# Reshaping a nanobody against an ester cyclase

Target, an ester cyclase from Terriglobus albidus: MSILPELVSPGVINHFNDKDEIGIEAFTRAVQRITGIFPDGRFVIEDIVASGNNVAAHWSMTAINSAPIAGNPATGRTVTERAVVFYRFEGEKIAEVWLQVDQIGLFRQLGIKELAIDGQISAQTPH

Starting nanobody: QVKLQQSGGGLVQPGGSLRLSCAASESIDGSYLMGWYRQAPGNQRELVATIYNGGTIYYADSVKGRFTISRDNAKNTVYLQMNNLEPGDTAVYYCNLLHFPGPLSLRNYWGQGTQVTVSS

A model of the two together, with the target as the first chain:
């Protein structure tokens, strides 16, 4: 993903589950987290809807759990992470993004029975 | 980067038909949405129709039943067949490509625009 300064506003407003952060640096960290957890993941956009300056999509990422997640060792299981994302554009650049990740669904597939809220979980419980 | 080359358009009388084409300069891997927007002078750019490479098609209410979007994957080309044209369809029509190379990252490409004028 070498494209971020060309596609994302420097002042992008990021809404990642229940956390709001401003700037391309926060956007970059989210991309790196998703790709870092599932480096060989199969990414599929399930559907896209666009209207005006707004784009919404829901996607899935299917991968083998080959790295620790939320402080839990790799399990070797095939898992699917699902998410919904909404973008607002200004011109050709992303100006605002809402990302909601089904973290509970992922944790159930990994055999995690309790939510950990320490510093090892990067995504938040959905509203 | 991908370039979108539009063709078609022009002047027609009310009730007439036109076909717009938009060719991408290369094949697009992964998930993408192609479509058409239009902008009349003094107005905001508005969505007309989209086609997702997974098959889902959307039409704005103002054109449903009159316009048809279609795709030729071998030519990396999307078409807009515009029938029963009305003066309110007069606008510059823009091809758009939304491409997801991976999670969260979205590339948004625009064609150069094509004038469509419907007048008696």
């Amino acid at each position: 993903m070498s494209i971020l300064p060309e596609l994302v506003s420097p002042g992008v407003i990021n809404h990642f589950n229940d956390k709001d952060e401003i700037g391309i640096e926060a956007f970059t960290r989210a991309v790196q987290r998703i790709t870092g957890i599932f480096p060989d993941g199969r990414f599929v956009i399930e559907d896209i809807v666009a209207s005006g300056n707004n784009v919404a999509a829901h996607w899935s990422m299917t991968a083998i759990n080959s790295a620790p997640i939320a402080g839990n060792p790799a399990t070797g299981r095939t898992v699917t992470e699902r998410a919904v994302v909404f973008y607002r554009f200004e011109g050709e650049k992303i100006a605002e993004v809402w990302l909601q990740v089904d973290q509970i669904g992922l944790f159930r597939q990994l055999g995690i029975k309790e939510l950990a809220i320490d510093g090892q979980i990067s995504a938040q419980t959905p509203h | 980067q991908v370039k979108l080359q539009q063709s078609g358009g022009g002047l027609v009388q009310p009730g007439g038909s036109l076909r717009l084409s938009c060719a991408a300069s290369e094949s697009i891997d992964g998930s993408y949405l192609m479509g058409w927007y239009r902008q009349a002078p003094g107005n905001q750019r508005e969505l007309v129709a989209t086609i997702y490479n997974g098959g889902t098609i959307y039409y704005a209410d103002s054109v449903k039943g009159r316009f048809t979007i279609s795709r030729d994957n071998a030519k990396n080309t999307v078409y807009l067949q515009m029938n029963n044209l009305e003066p309110g369809d007069t606008a510059v029509y823009y091809c758009n490509l939304l491409h997801f190379p991976g999670p969260l990252s979205l590339r948004n490409y625009w064609g150069q625009g094509t004038q469509v004028t419907v007048s008696s």

The site is a largely hydrophobic surface of strands and helices. The nanobody's CDR1 and CDR2 loops lie against the target strand carrying I45 to I48. Its CDR3 reaches strand residues such as F43, Y87 and F89, along with helix residues such as F27, V31 and I34. Numbering is sequential along each chain, rather than following an antibody scheme.

All structures and binding effects described here are computed predictions, not laboratory measurements. Each candidate carries one or more nanobody mutations and is compared with the parent sequence, the best design up to that point.

## 1. L104D

L104D, in CDR3, is predicted to be severely damaging. The leucine rests among the target's F16, F27, A30 and V31, while its backbone hydrogen-bonds to target Y87. With aspartate, the complex can no longer be modelled reliably. The likely problem is the cost of stripping water from a charge in such nonpolar surroundings. The parent sequence stays.

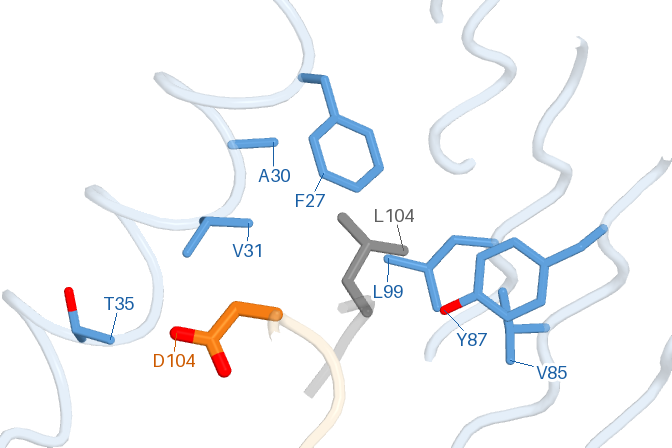
L104D near F27, V31 and Y87, with the old side chain in gray, the new one in orange and target residues in blue. Only one of the repeated predictions is pictured each time, with dashes for its possible hydrogen bonds; only those that persist from model to model count as bonds in the text.

## 2. N108Y

Further along CDR3, N108Y is also predicted to be highly damaging. The asparagine lies against target F89, whereas the tyrosine candidate has no dependable binding arrangement. An aromatic ring might seem a natural partner for F89, but this one may be too bulky for the space. It is discarded.

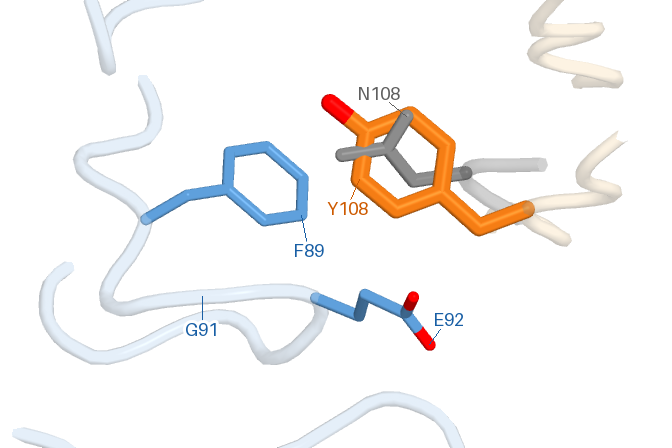
N108Y beside target F89, G91 and E92.

## 3. P103E

The CDR3 mutation P103E is predicted to do heavy damage. Proline nestles against the target's I34, F43, W59 and M61, and its ring restrains the loop. Glutamate leaves the nanobody's placement uncertain, plausibly because it both loosens the backbone and brings charge to a greasy patch. Proline remains.

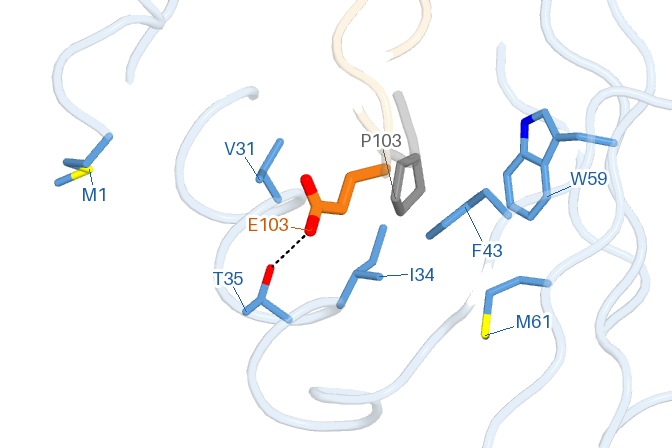
P103E with target I34, F43, W59 and M61.

## 4. F100Y

F100Y, again in CDR3, is predicted to be advantageous. Phenylalanine contacts the target's F43, I45, I48, A57 and Y87. Tyrosine gives up I48 but keeps the others, reaches W59 and V85, and hydrogen-bonds to Y87. The added hydroxyl seems to find a polar partner while the ring still covers hydrophobic surface. This candidate becomes the parent sequence.

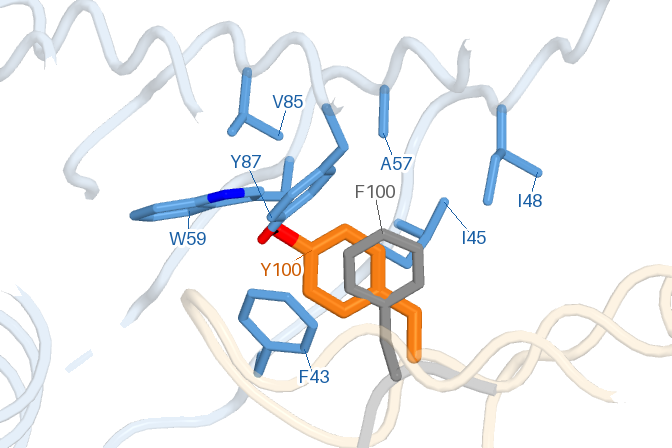
F100Y among target F43, I45, W59, V85 and Y87.

## 5. Y52W

In CDR2, the prediction for Y52W is advantageous. Tyrosine touches target I48 and hydrogen-bonds to the backbone of target I45. Tryptophan forgoes that bond and lies against both isoleucines, which suggests that broad nonpolar coverage is worth more here. Y52W joins F100Y in the parent sequence.

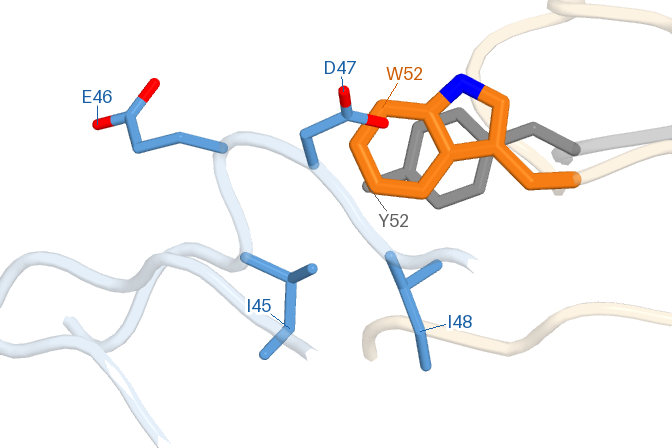
Y52W along the target strand from I45 to I48.

## 6. L33E, Y100F and N108R

Together, L33E in CDR1 and Y100F and N108R in CDR3 are predicted to be severely damaging. E33 only grazes target I48, which the leucine contacted well. F100 loses the target's F43, W59, V85 and Y87. R108 keeps target F89 and adds a hydrogen bond to the backbone of target G52, but nanobody W110 loses its backbone bond to target E92.

Y100F undoes an earlier gain and probably contributes, though this candidate cannot apportion the blame. None of the mutations is kept.

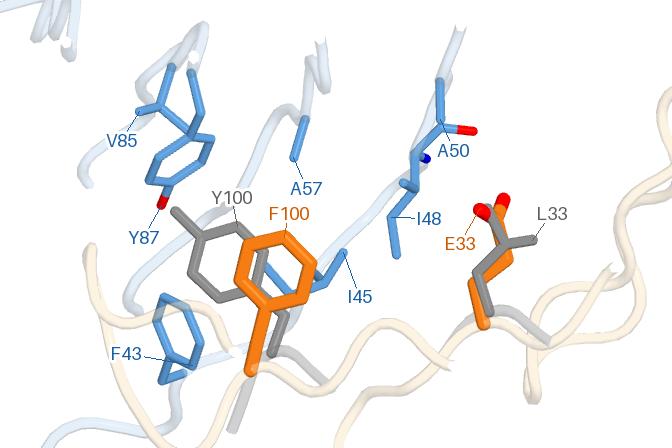
Y100F and L33E with target F43, I45, I48 and Y87.

## 7. S105I

S105I, in CDR3, is predicted to be damaging. Serine hardly reaches target Y87, while isoleucine meets the target's L4 and V31. Its neighbors change too: Y100 trades target W59 and V85 for I48, and L104 loses target I34 while gaining a backbone bond to Y87. In this loop, the new contacts may not repay the rearrangement. The parent sequence is unchanged.

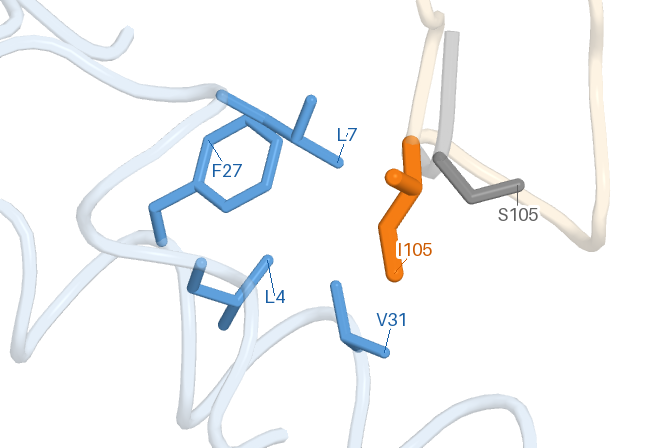
S105I near target L4, L7, F27 and V31.

## 8. S31F, P103Q and N108S

Combining S31F in CDR1 with P103Q and N108S in CDR3 is predicted to be very damaging. In the parent sequence, S31 contacts target I45, P103 the patch around target F43, and N108 target F89. The candidate yields no trustworthy complex. Losing proline is a plausible cause, given P103E, but the effects cannot be separated, and all are dropped.

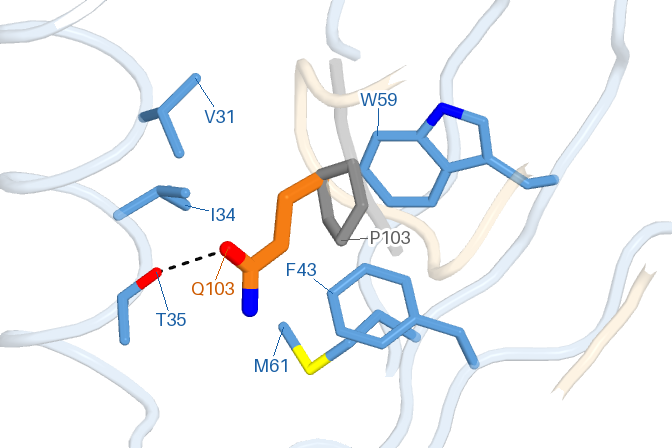
P103Q with target I34, F43, W59 and M61.

## 9. R107M

A damaging effect is predicted for R107M in CDR3. Arginine and methionine both lie against target L7, so the contacts do not explain the difference. A hydrophobic neighbor evidently does not guarantee that a more hydrophobic side chain will fare better. Arginine stays.

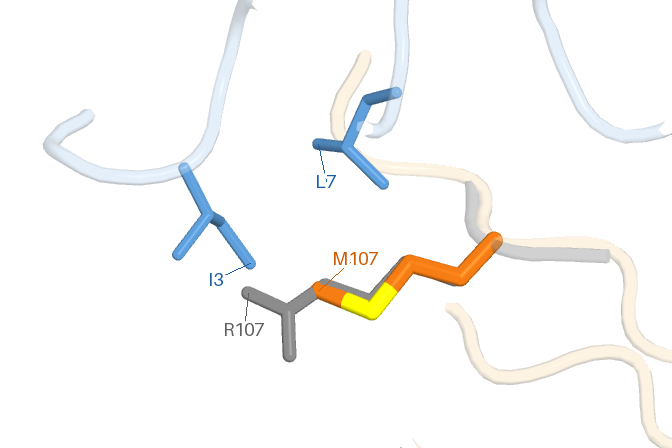
R107M beside target I3 and L7.

## 10. Y100M

Y100M is predicted to be damaging. Methionine preserves contact with the target's F43, I45 and A57, but loses W59, V85 and Y87, including the tyrosine's hydrogen bond. A flexible chain probably fills this space less well than a flat ring with a polar tip. Tyrosine is retained.

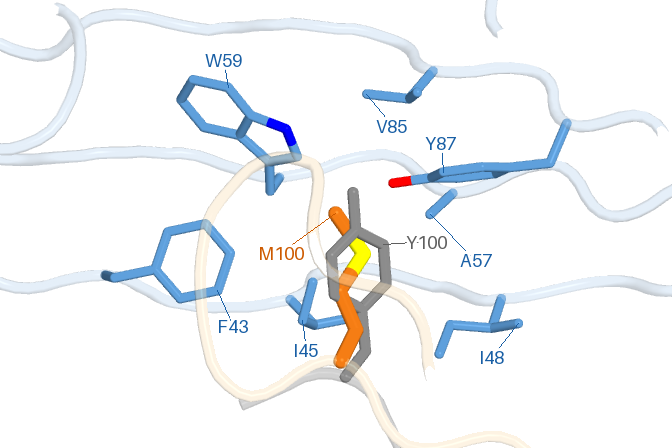
Y100M among target F43, I45, A57, W59 and Y87.

## 11. G102F

For G102F in CDR3, the prediction is damaging. Like glycine, phenylalanine merely brushes target F43, so the added bulk buys little. Nearby, L104 loses target F16, although it gains a backbone bond to Y87. Glycine may allow a turn that larger residues strain, and it stays in the parent sequence.

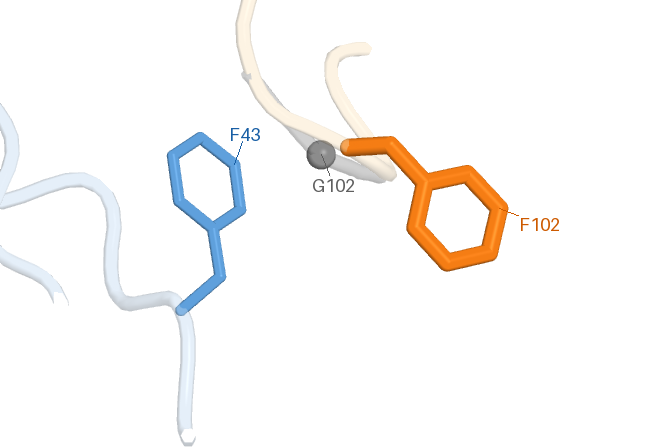
G102F next to target F43.

## 12. Y100I

Y100I is predicted to be strongly damaging. Isoleucine touches the target's F43, I45 and I48, but not A57, W59, V85 or Y87. The losses spread: nanobody L106 leaves target V55, N108 leaves target F89, and W110 loses its backbone bond to target E92. A short, branched side chain seems to seat the whole loop less well than either aromatic residue or methionine. The candidate is set aside.

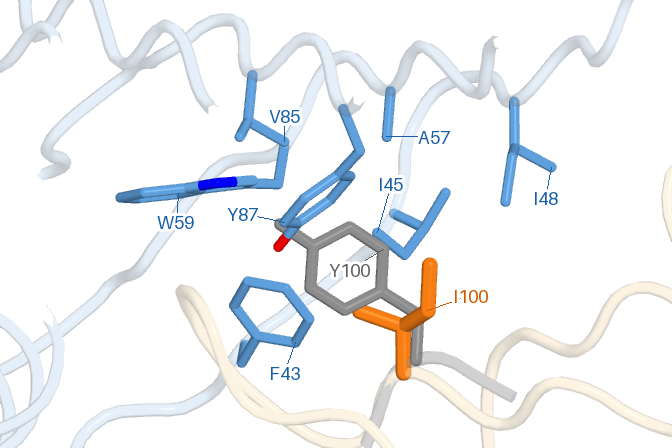
Y100I among target F43, I45, I48 and Y87.

## 13. L104F

L104F is predicted to be damaging. Both side chains contact the target's F16, F27, A30, V31, I34 and L99, and nanobody N108 even gains a hydrogen bond to the backbone of target G91. These contacts offer no clear explanation. Taken with L104D, the result suggests a pocket that needs nonpolar character and suits leucine's shape better than a rigid ring. Leucine remains.

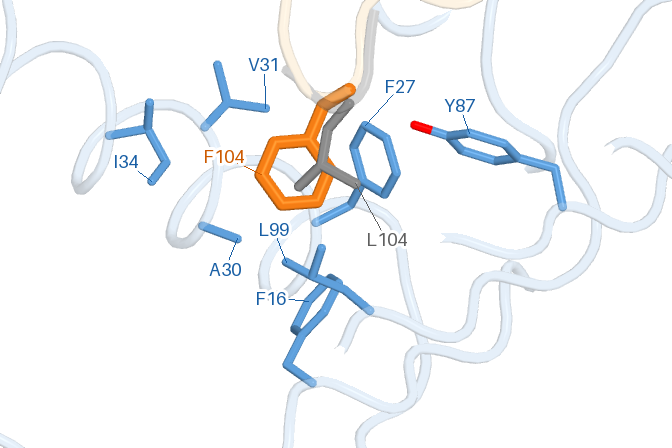
L104F surrounded by target F16, F27, V31, I34 and L99.

## 14. N108L

The mutation N108L is predicted to be damaging. Leucine maintains the contact with target F89, but nanobody W110 loses its backbone bond to target E92. Since tyrosine also fares poorly, a compact polar amide may fit best beside this target loop. Asparagine is kept.

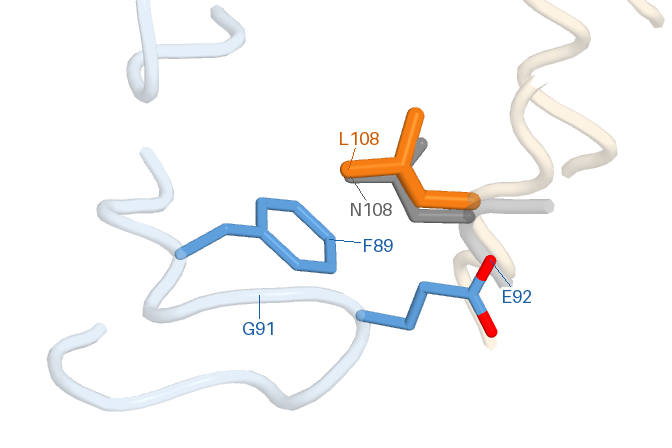
N108L beside target F89, G91 and E92.

## 15. H99K, P101G and S105I

The CDR3 combination H99K, P101G and S105I is predicted to be highly advantageous. Neither histidine nor lysine at nanobody position 99 holds a lasting target contact. Position 101 trades a glancing touch on target F43 for one on M1, and I105 settles against target F27.

Elsewhere, nanobody S31 hydrogen-bonds to the backbone of target I45, and framework Y37 to that of target G52. Y100 loses target A57 and V85 and its hydrogen bond to Y87, so that bond is not indispensable.

S105I alone is predicted to be damaging, so context matters. Replacing proline with glycine may let the loop reseat itself, but no single mutation can be credited. All three enter the parent sequence.

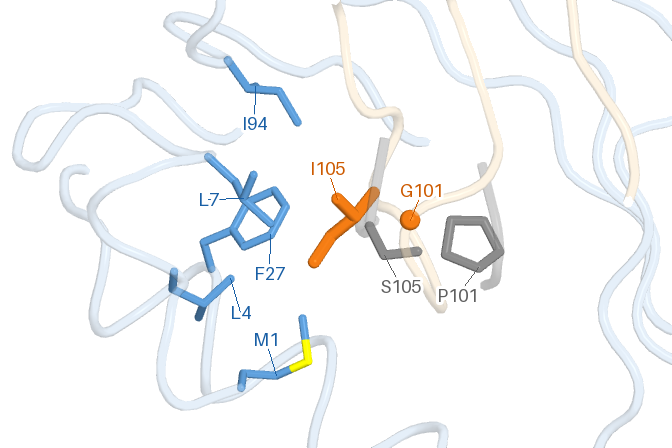
S105I and P101G with target M1, L4, L7 and F27.

## 16. L33E

On its own, L33E in CDR1 is predicted to be severely damaging. Leucine lies against target I48, whereas glutamate finds no stable partner. Nanobody S31 and W52 both lose target I45, and new contacts from nanobody Y32 to I45 and I48 apparently do not compensate. A charge seems ill suited to this nonpolar spot, which may also help explain candidate 6. Leucine stays.

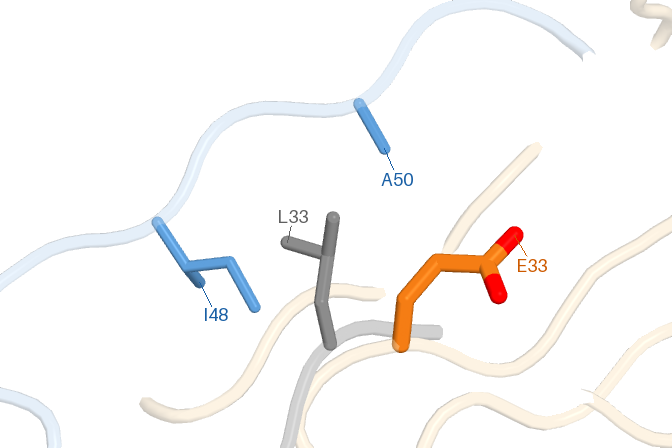
L33E near target I48 and A50.

## 17. W52Y

Reverting CDR2 with W52Y is predicted to be damaging. Tryptophan spans the target's I45, E46, D47 and I48. Tyrosine keeps only I48, adding a hydrogen bond to its backbone, while nanobody S31 loses target I45 and Y32 moves onto the strand. As in candidate 5, the larger ring appears more valuable than the tyrosine's hydrogen bond. Tryptophan is retained.

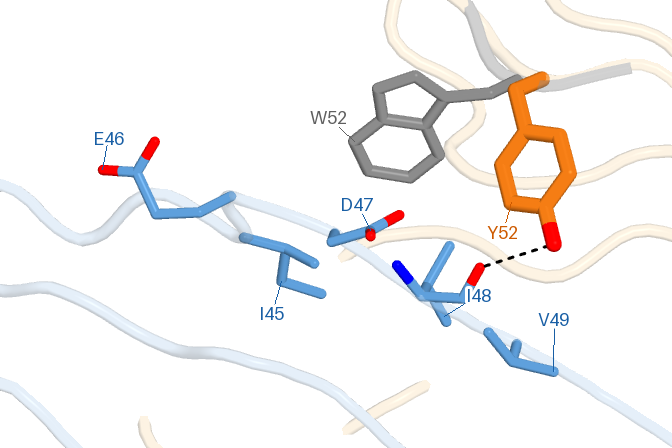
W52Y along target residues I45 to V49.

## The final design and what the target wants

Candidate 15 is the best overall, carrying Y52W, H99K, F100Y, P101G and S105I. It is predicted to be far better than the starting nanobody, and its interface is modelled with confidence.

Final nanobody: QVKLQQSGGGLVQPGGSLRLSCAASESIDGSYLMGWYRQAPGNQRELVATIWNGGTIYYADSVKGRFTISRDNAKNTVYLQMNNLEPGDTAVYYCNLLKYGGPLILRNYWGQGTQVTVSS

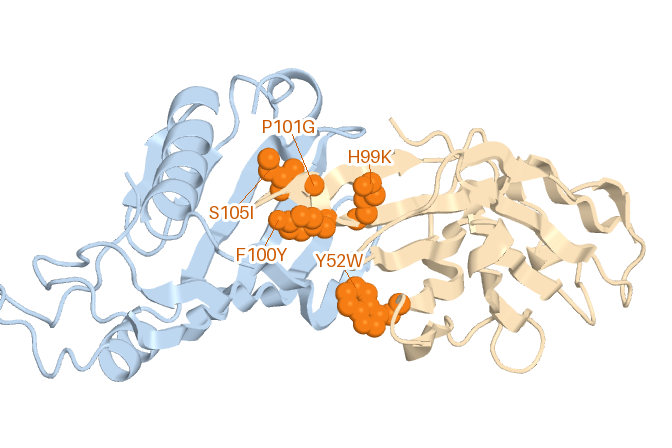
The final complex, with the target in pale blue, the nanobody in pale orange and side chains that differ from the start as orange spheres.

The predictions favor nonpolar side chains of particular shapes at the center of the interface. In CDR3, that means tyrosine at 100 against the target's F43, I45 and W59, proline at 103 beside target F43, and leucine at 104 among the target's F16, F27 and V31. Along the target's I45 to I48 strand, they favor leucine at nanobody position 33 and tryptophan at 52.

Around this core, nanobody S31, Y37, N108 and W110 make modelled hydrogen bonds to the target's I45, G52, G91 and E92, respectively. Glycine is preferred at 102, arginine at 107 and asparagine at 108. Isoleucine at 105 is favored only in the candidate that also has K99 and G101.

The predictions argue against acidic residues at nanobody positions 33, 103 and 104, methionine or isoleucine at 100, and added aromatic bulk at 102, 104 or 108. A new contact is best judged alongside what happens to the rest of the interface.